Engineer: The target is ribosomal protein L17 from Chlorophyta: MLRTMVTQLLEHERIQTTLPKAKELRKVADRVVTYAKKGNKTGAVLAGAVVRTERELHKLMTVMAERYKQRQGGYTRVVQLGRRQHDAAPMAYIEYVDRPGELRPAQPPQESHMQRAAQAALRQRQRQLLQEYKQQQASRPAASSSSGQ

The starting minibinder is: GPPPEFFVFVEEAVRDEDYILLRLAVLSENAPPGNYRMTIRHDGMIFDRRFRDDGEATVDDVAVPSDDPLEIEFADADGRPLNSLIVDISNA

Predicted structure:
């Protein structure tokens, strides 16, 4: 069960599953990267006990081990997708971090003075837009559905 | 007096092959500082979020598979319904 999911995660580097399974899978997915990073026979044996397909084991021992050479743990991320409407099952993506074209760094850098100033200006702009929208709605009796709220 | 009312801006949308990762700015009027609830419906998925509001808040890590609109419902800490919104993300 988890071995199959780890193999699929290594192949696709992002899979969708339930949130509890994603949290369990994260532990195993991080561990096999730690094994691959050892760069010795012991690590290969331990990784091979989990990843039983030759292609994905090779990818783990080469591509993944090199990608995370400088990272100390935290090789995967769980992205909550919400719950399915009909059965309320909590869903998530689990993905390997630092992929080419990654949406966000696993640990974003601390905000600079300029980034904090830009954030404050954006919030002030958003408040200004909201006030303009509300003033426009108050002066027009034929109001349509709200937008950008 | 008027009830609490919340408004949403898409502050950031990072597009990927599989999903759009959203950061939402939540602005409030007539809302006492406190804890509130936000329910987002999108393509058969429900995202439940709790946030603390003191005039504004940020709701991060909303990962949606398409740019269909978000249907957002706000509630107070006890779950009593407040306003609802439909948010267009196609141009974010």
């Amino acid at each position: 069960m988890l071995r199959t999911m780890v193999t699929q995660l290594l192949e696709h580097e992002r899979i969708q599953t339930t949130l509890p399974k994603a949290k369990e899978l994260r532990k195993v997915a991080d561990r096999v990267v730690t094994y691959a990073k050892k760069g010795n026979k012991t690590g290969a044996v331990l990784a091979g006990a989990v990843v039983r397909t030759e292609r994905e084991l090779h990818k783990l021992m080469t591509v993944m081990a090199e990608r995370y050479k400088q990272r100390q743990g935290g090789y995967t991320r769980v992205v909550q997708l919400g719950r399915r409407q009909h059965d309320a099952a909590p869903m998530a993506y689990i993905e390997y971090v630092d992929r080419p074209g990654e949406l966000r760094p696993a640990q974003p850098p601390q905000e600079s003075h300029m980034q904090r100033a830009a954030q404050a200006a954006l919030r002030q702009r958003q408040r200004q837009l909201l006030q303009e929208y509300k003033q426009q709605q108050a002066s027009r009796p034929a109001a349509s559905s709200s937008s950008g709220q | 007096g008027p009830p609490p009312e919340f408004f949403v801006f898409v502050e950031e949308a990072v597009r990927d092959e599989d999903y759009i990762l959203l950061r939402l700015a939540v602005l409030s009027e007539n809302a006492p500082p406190g804890n509130y609830r936000m329910t987002i419906r999108h393509d058969g998925m429900i995202f439940d979020r709790r946030f603390r509001d003191d005039g504004e808040a940020t709701v991060d890590d909303v990962a949606v598979p398409s740019d269909d609109p978000l249907e957002i419902e706000f509630a107070d800490a006890d779950g009593r319904p407040l306003n609802s919104l439909i948010v267009d993300i196609s141009n974010a």

Analyst: All structures and binding effects discussed here are computed predictions, with none measured.

Engineer: The first variant is F9D. In the binder's strand 1, F9 rests against Q126 on a target helix. What happens?

Analyst: The mutation is predicted to impair binding, and no reliable pose emerges. A short, charged side chain probably cannot replace the ring's broad packing surface.

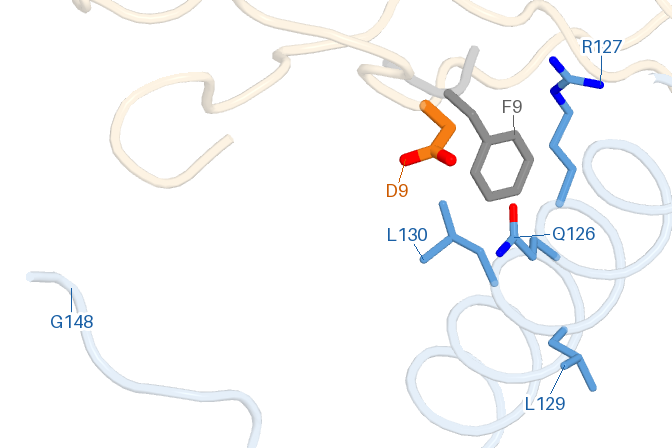
F9D, with the old side chain gray, the new one orange and target residues, including Q126 and L130, blue. Dashes in these pictures mark polar contacts in a single prediction; some don't hold up in repeat predictions, and the text doesn't count them.

Engineer: What about M45V? In strand 4, M45 lies against target R83, R84 and M91.

Analyst: The modelled interaction gets weaker, and the binder cannot be placed with confidence. Valine, short and branched, likely lacks methionine's reach across the target strands.

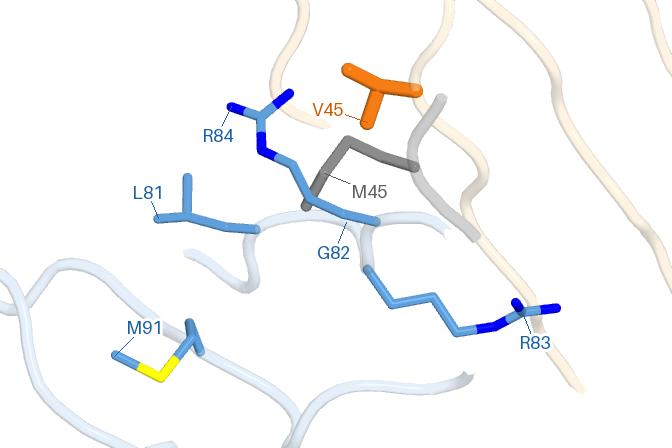
M45V beside target R83, R84 and M91.

Engineer: D16A changes a loop aspartate that forms a salt bridge with target R14.

Analyst: Predicted binding weakens, with no trustworthy pose to inspect. Alanine cannot pair with arginine, so the missing charge is a plausible cause.

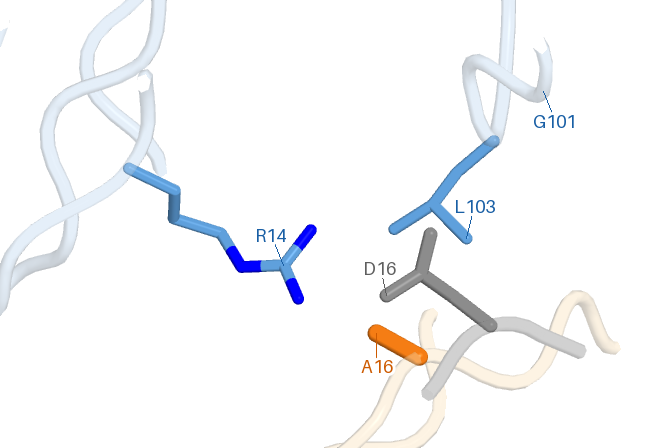
D16A near target R14 and L103.

Engineer: And A63M, in strand 5, where alanine just grazes target V79, Q80 and L81?

Analyst: Modelled binding is about the same, so the parent sequence, the best design so far, stays. Methionine reaches target L81, Y93 and L103, but binder Y19 leaves target Y93 and swaps its hydrogen bond from target E95 to Q16. Gains and losses may cancel.

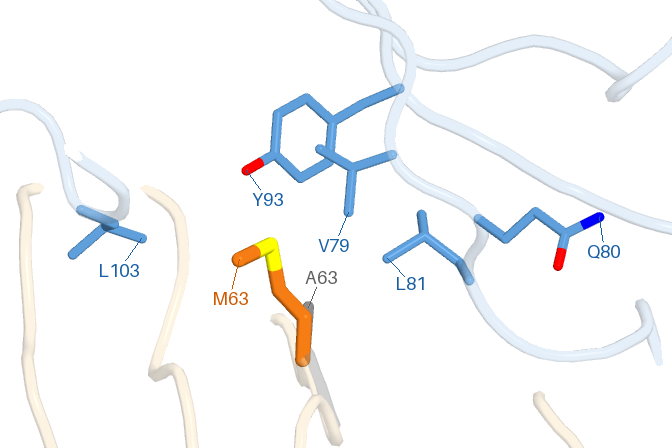
A63M among target L81, Y93 and L103.

Engineer: P65R replaces a loop proline that has no lasting contact with the target.

Analyst: This is predicted to improve binding greatly, and the variant becomes the parent sequence. Yet the arginine only brushes target Q16 and Y93, and binder E56 loses its salt bridge to target R123. The contacts don't explain the gain; removing proline might let the loop settle differently.

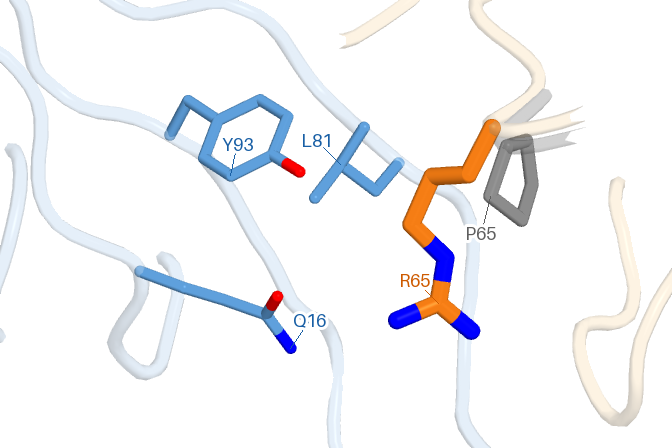
P65R near target Q16, L81 and Y93.

Engineer: How does E5D fare? In strand 1, E5 pairs with target K134.

Analyst: Predicted binding hardly moves, and E5 stays. Aspartate keeps the salt bridge, suggesting that either acid can reach this lysine.

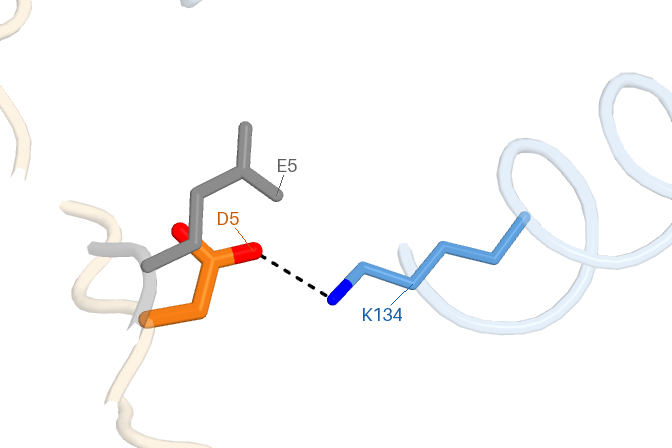
E5D beside target K134.

Engineer: L27N alters a strand 2 leucine lying against the target helix at Q126, R127 and L130.

Analyst: It impairs modelled binding. The pose shifts, with asparagine hydrogen bonding to target Q119, while binder F7 leaves target L130 and binder F9 leaves target Q126. Leucine's nonpolar bulk probably helps hold the helix in register.

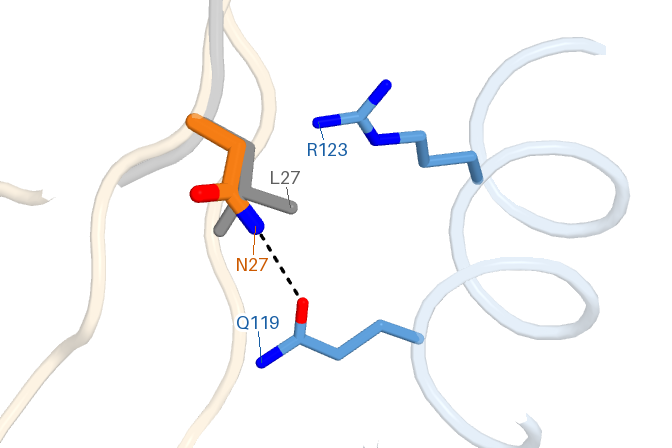
L27N with target Q119 and R123, the old binder overlaid on the new pose.

Engineer: What of D16W? In the parent sequence, D16 bridges to both R14 and R99 of the target.

Analyst: The modelled interaction gets much weaker. Tryptophan lies against target R14 but forms neither salt bridge, and binder D18 and Y19 lose packing. Together with D16A, this suggests that the position needs negative charge, which bulk cannot replace.

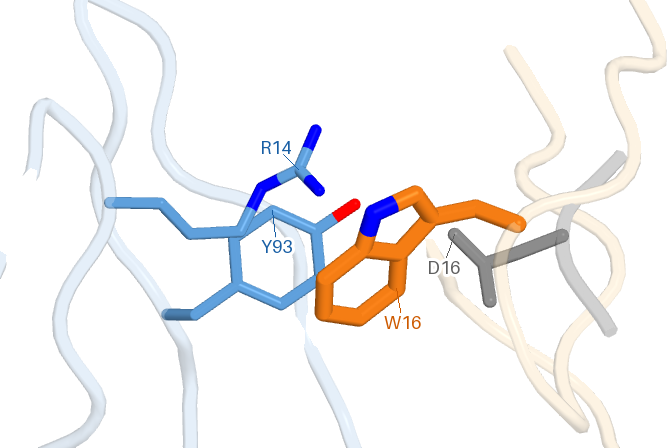
D16W with target R14 and Y93, the old binder overlaid on the new pose.

Engineer: Next is L21F, in strand 2, where leucine contacts target R104.

Analyst: Binding is predicted to suffer badly. The ring keeps that contact and adds target R14 and Y93, but salt bridges disappear between binder D18 and target R14, and between binder D16 and target R99. The larger side chain may crowd the acidic loop away from its partners.

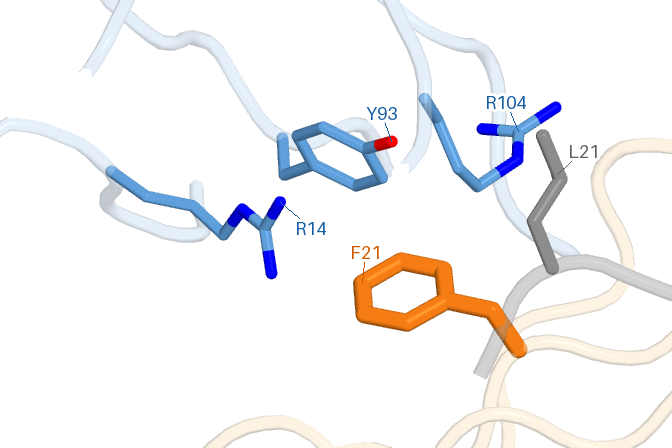
L21F among target R14, Y93 and R104.

Engineer: R15E reverses a charge in strand 1, where the arginine only skims target L103.

Analyst: Computed binding gets weaker. Glutamate skims the same leucine, so the contacts offer no explanation. Another acid beside binder D16, E17 and D18 might unsettle that loop.

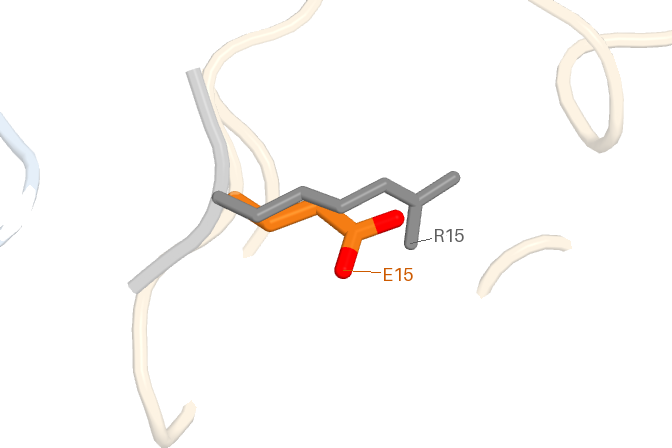
R15E, with no target residue close enough to draw.

Engineer: And A25Y? This strand 2 alanine lightly touches target R123 and Q126.

Analyst: The modelled interaction is essentially unchanged, so alanine remains. Tyrosine leans on both residues and hydrogen bonds to target R127, but binder E11 and E56 lose packing against the same helix, possibly offsetting the gain.

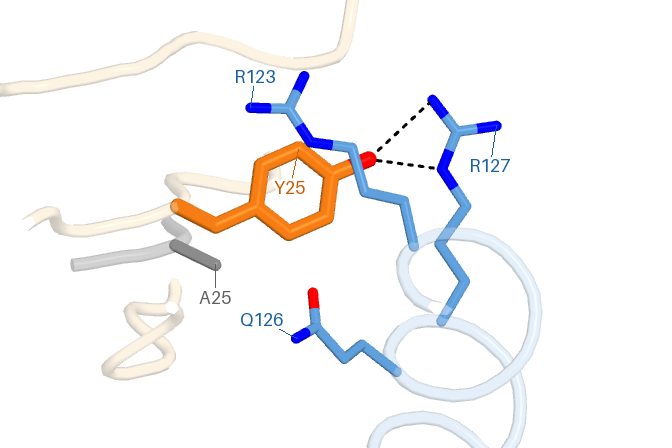
A25Y beside target R123, Q126 and R127.

Engineer: In strand 1, binder E11 hydrogen bonds to target Q119, touches L122 and forms a salt bridge with R123. What does E11H do?

Analyst: It is predicted to impair binding. Histidine retains only the contact with target L122, and binder T58 loses its hydrogen bond to target R123. A mostly neutral ring seems a poor substitute for an acid beside this arginine.

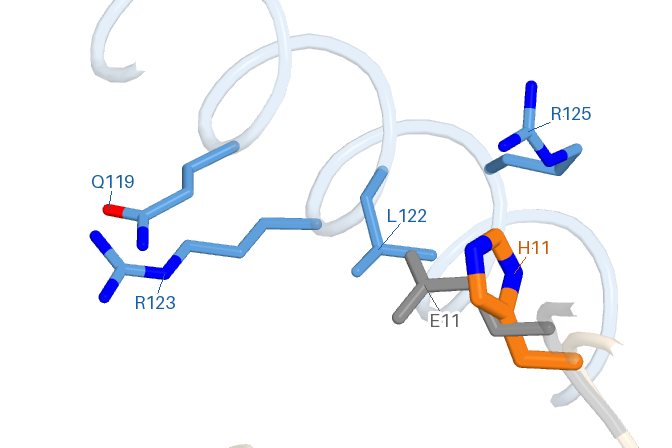
E11H near target Q119, L122 and R123.

Engineer: What about E11D, starting from those same glutamate contacts?

Analyst: The modelled interaction gets stronger, and D11 enters the parent sequence. Aspartate keeps the contacts with target L122 and R123 and hydrogen bonds to Q126, while binder E56 regains its salt bridge to target R123. The same charge on a shorter side chain may fit this polar network better.

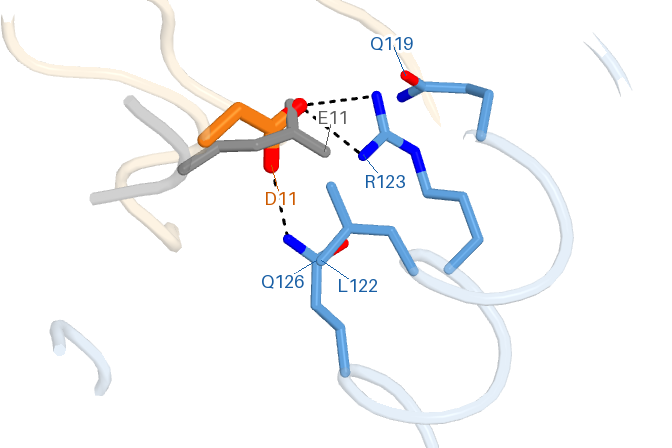
E11D among target Q119, L122, R123 and Q126.

Engineer: F9L replaces the ring that now sits against target Q126 and L129.

Analyst: Predicted binding drops. Leucine reaches target Q126 but not L129, and binder D11 and L27 also lose packing on that helix. Taken with F9D, this implies that being nonpolar is not enough, and the ring's size or shape matters.

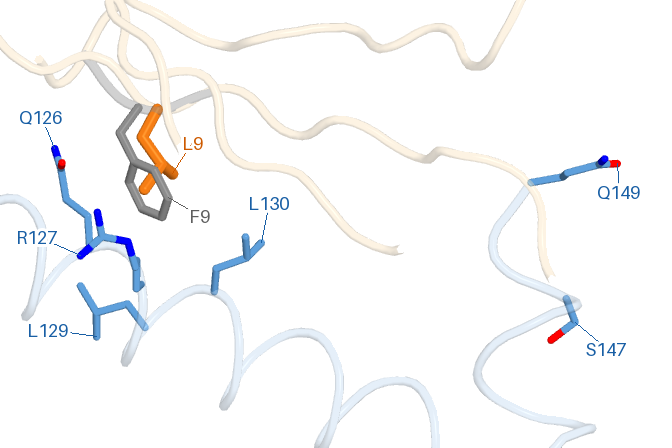
F9L near target Q126, L129 and L130.

Engineer: How about V10I/V14I/F47Q/L85R? Binder V14, in strand 1, contacts target L103 and R104, and binder F47, in strand 4, contacts target L81 and G82. Binder V10 and L85, in strands 1 and 7, make no persistent contact.

Analyst: Together they are predicted to improve binding, and all are carried forward. Binder I14 and Q47 keep their predecessors' partners, I10 grazes target Q126, and binder R85 still has no stable partner. The contacts change too little to explain the gain, and no single mutation can take the credit.

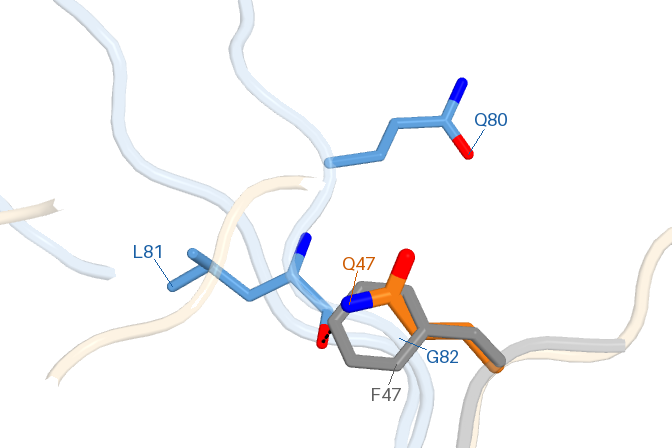
F47Q beside target Q80, L81 and G82.

Engineer: And R65K? That loop arginine now rests on target L81 and Y93.

Analyst: Modelled binding holds about level, so R65 stays. Lysine keeps the contact with target L81 and hydrogen bonds to Q16. Either long, basic side chain appears acceptable, which also fits the idea that losing proline is what matters.

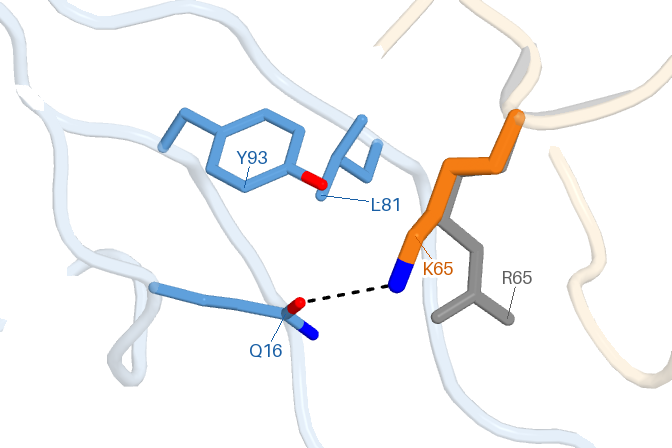
R65K near target Q16, L81 and Y93.

Engineer: Which design comes out best overall?

Analyst: The variant carrying V10I/E11D/V14I/F47Q/P65R/L85R is predicted to bind far better than the start, with a confidently modelled interface. Its sequence is: GPPPEFFVFIDEAIRDEDYILLRLAVLSENAPPGNYRMTIRHDGMIQDRRFRDDGEATVDDVAVRSDDPLEIEFADADGRPLNSRIVDISNA

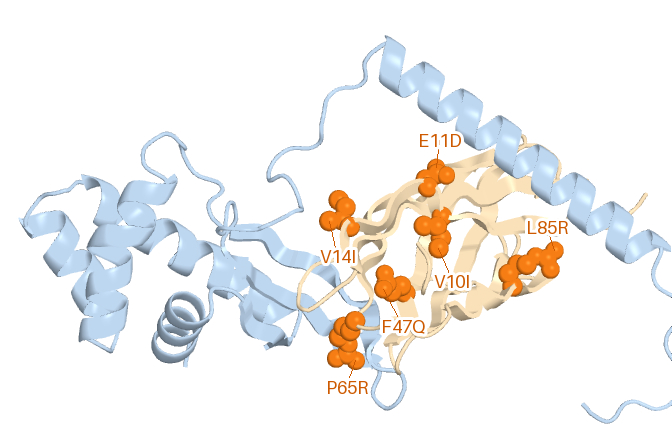
The whole final complex, with the target pale blue, the binder pale orange and side chains that differ from the start as orange spheres.

Engineer: What does this target want from a binder?

Analyst: The predictions favor acids facing its arginines: binder D16 toward target R14 and R99, and a short acid, binder D11, toward target R123. Along the target helix around Q126, they favor an aromatic ring at binder position 9 and a nonpolar leucine at 27. Binder position 45 suits a long, flexible methionine, flanked by G44 and I46, whose backbones hydrogen bond to target Q85 and R83. At binder position 65, arginine or lysine is preferred to proline.

The predictions argue against removing the charge at binder positions 11 or 16, reversing it at 15, shrinking 9 or 45, putting a polar asparagine at 27, or enlarging 21 to phenylalanine. Extra bulk at 25 or 63 adds local contacts without a predicted benefit, so each new contact needs weighing against what it displaces.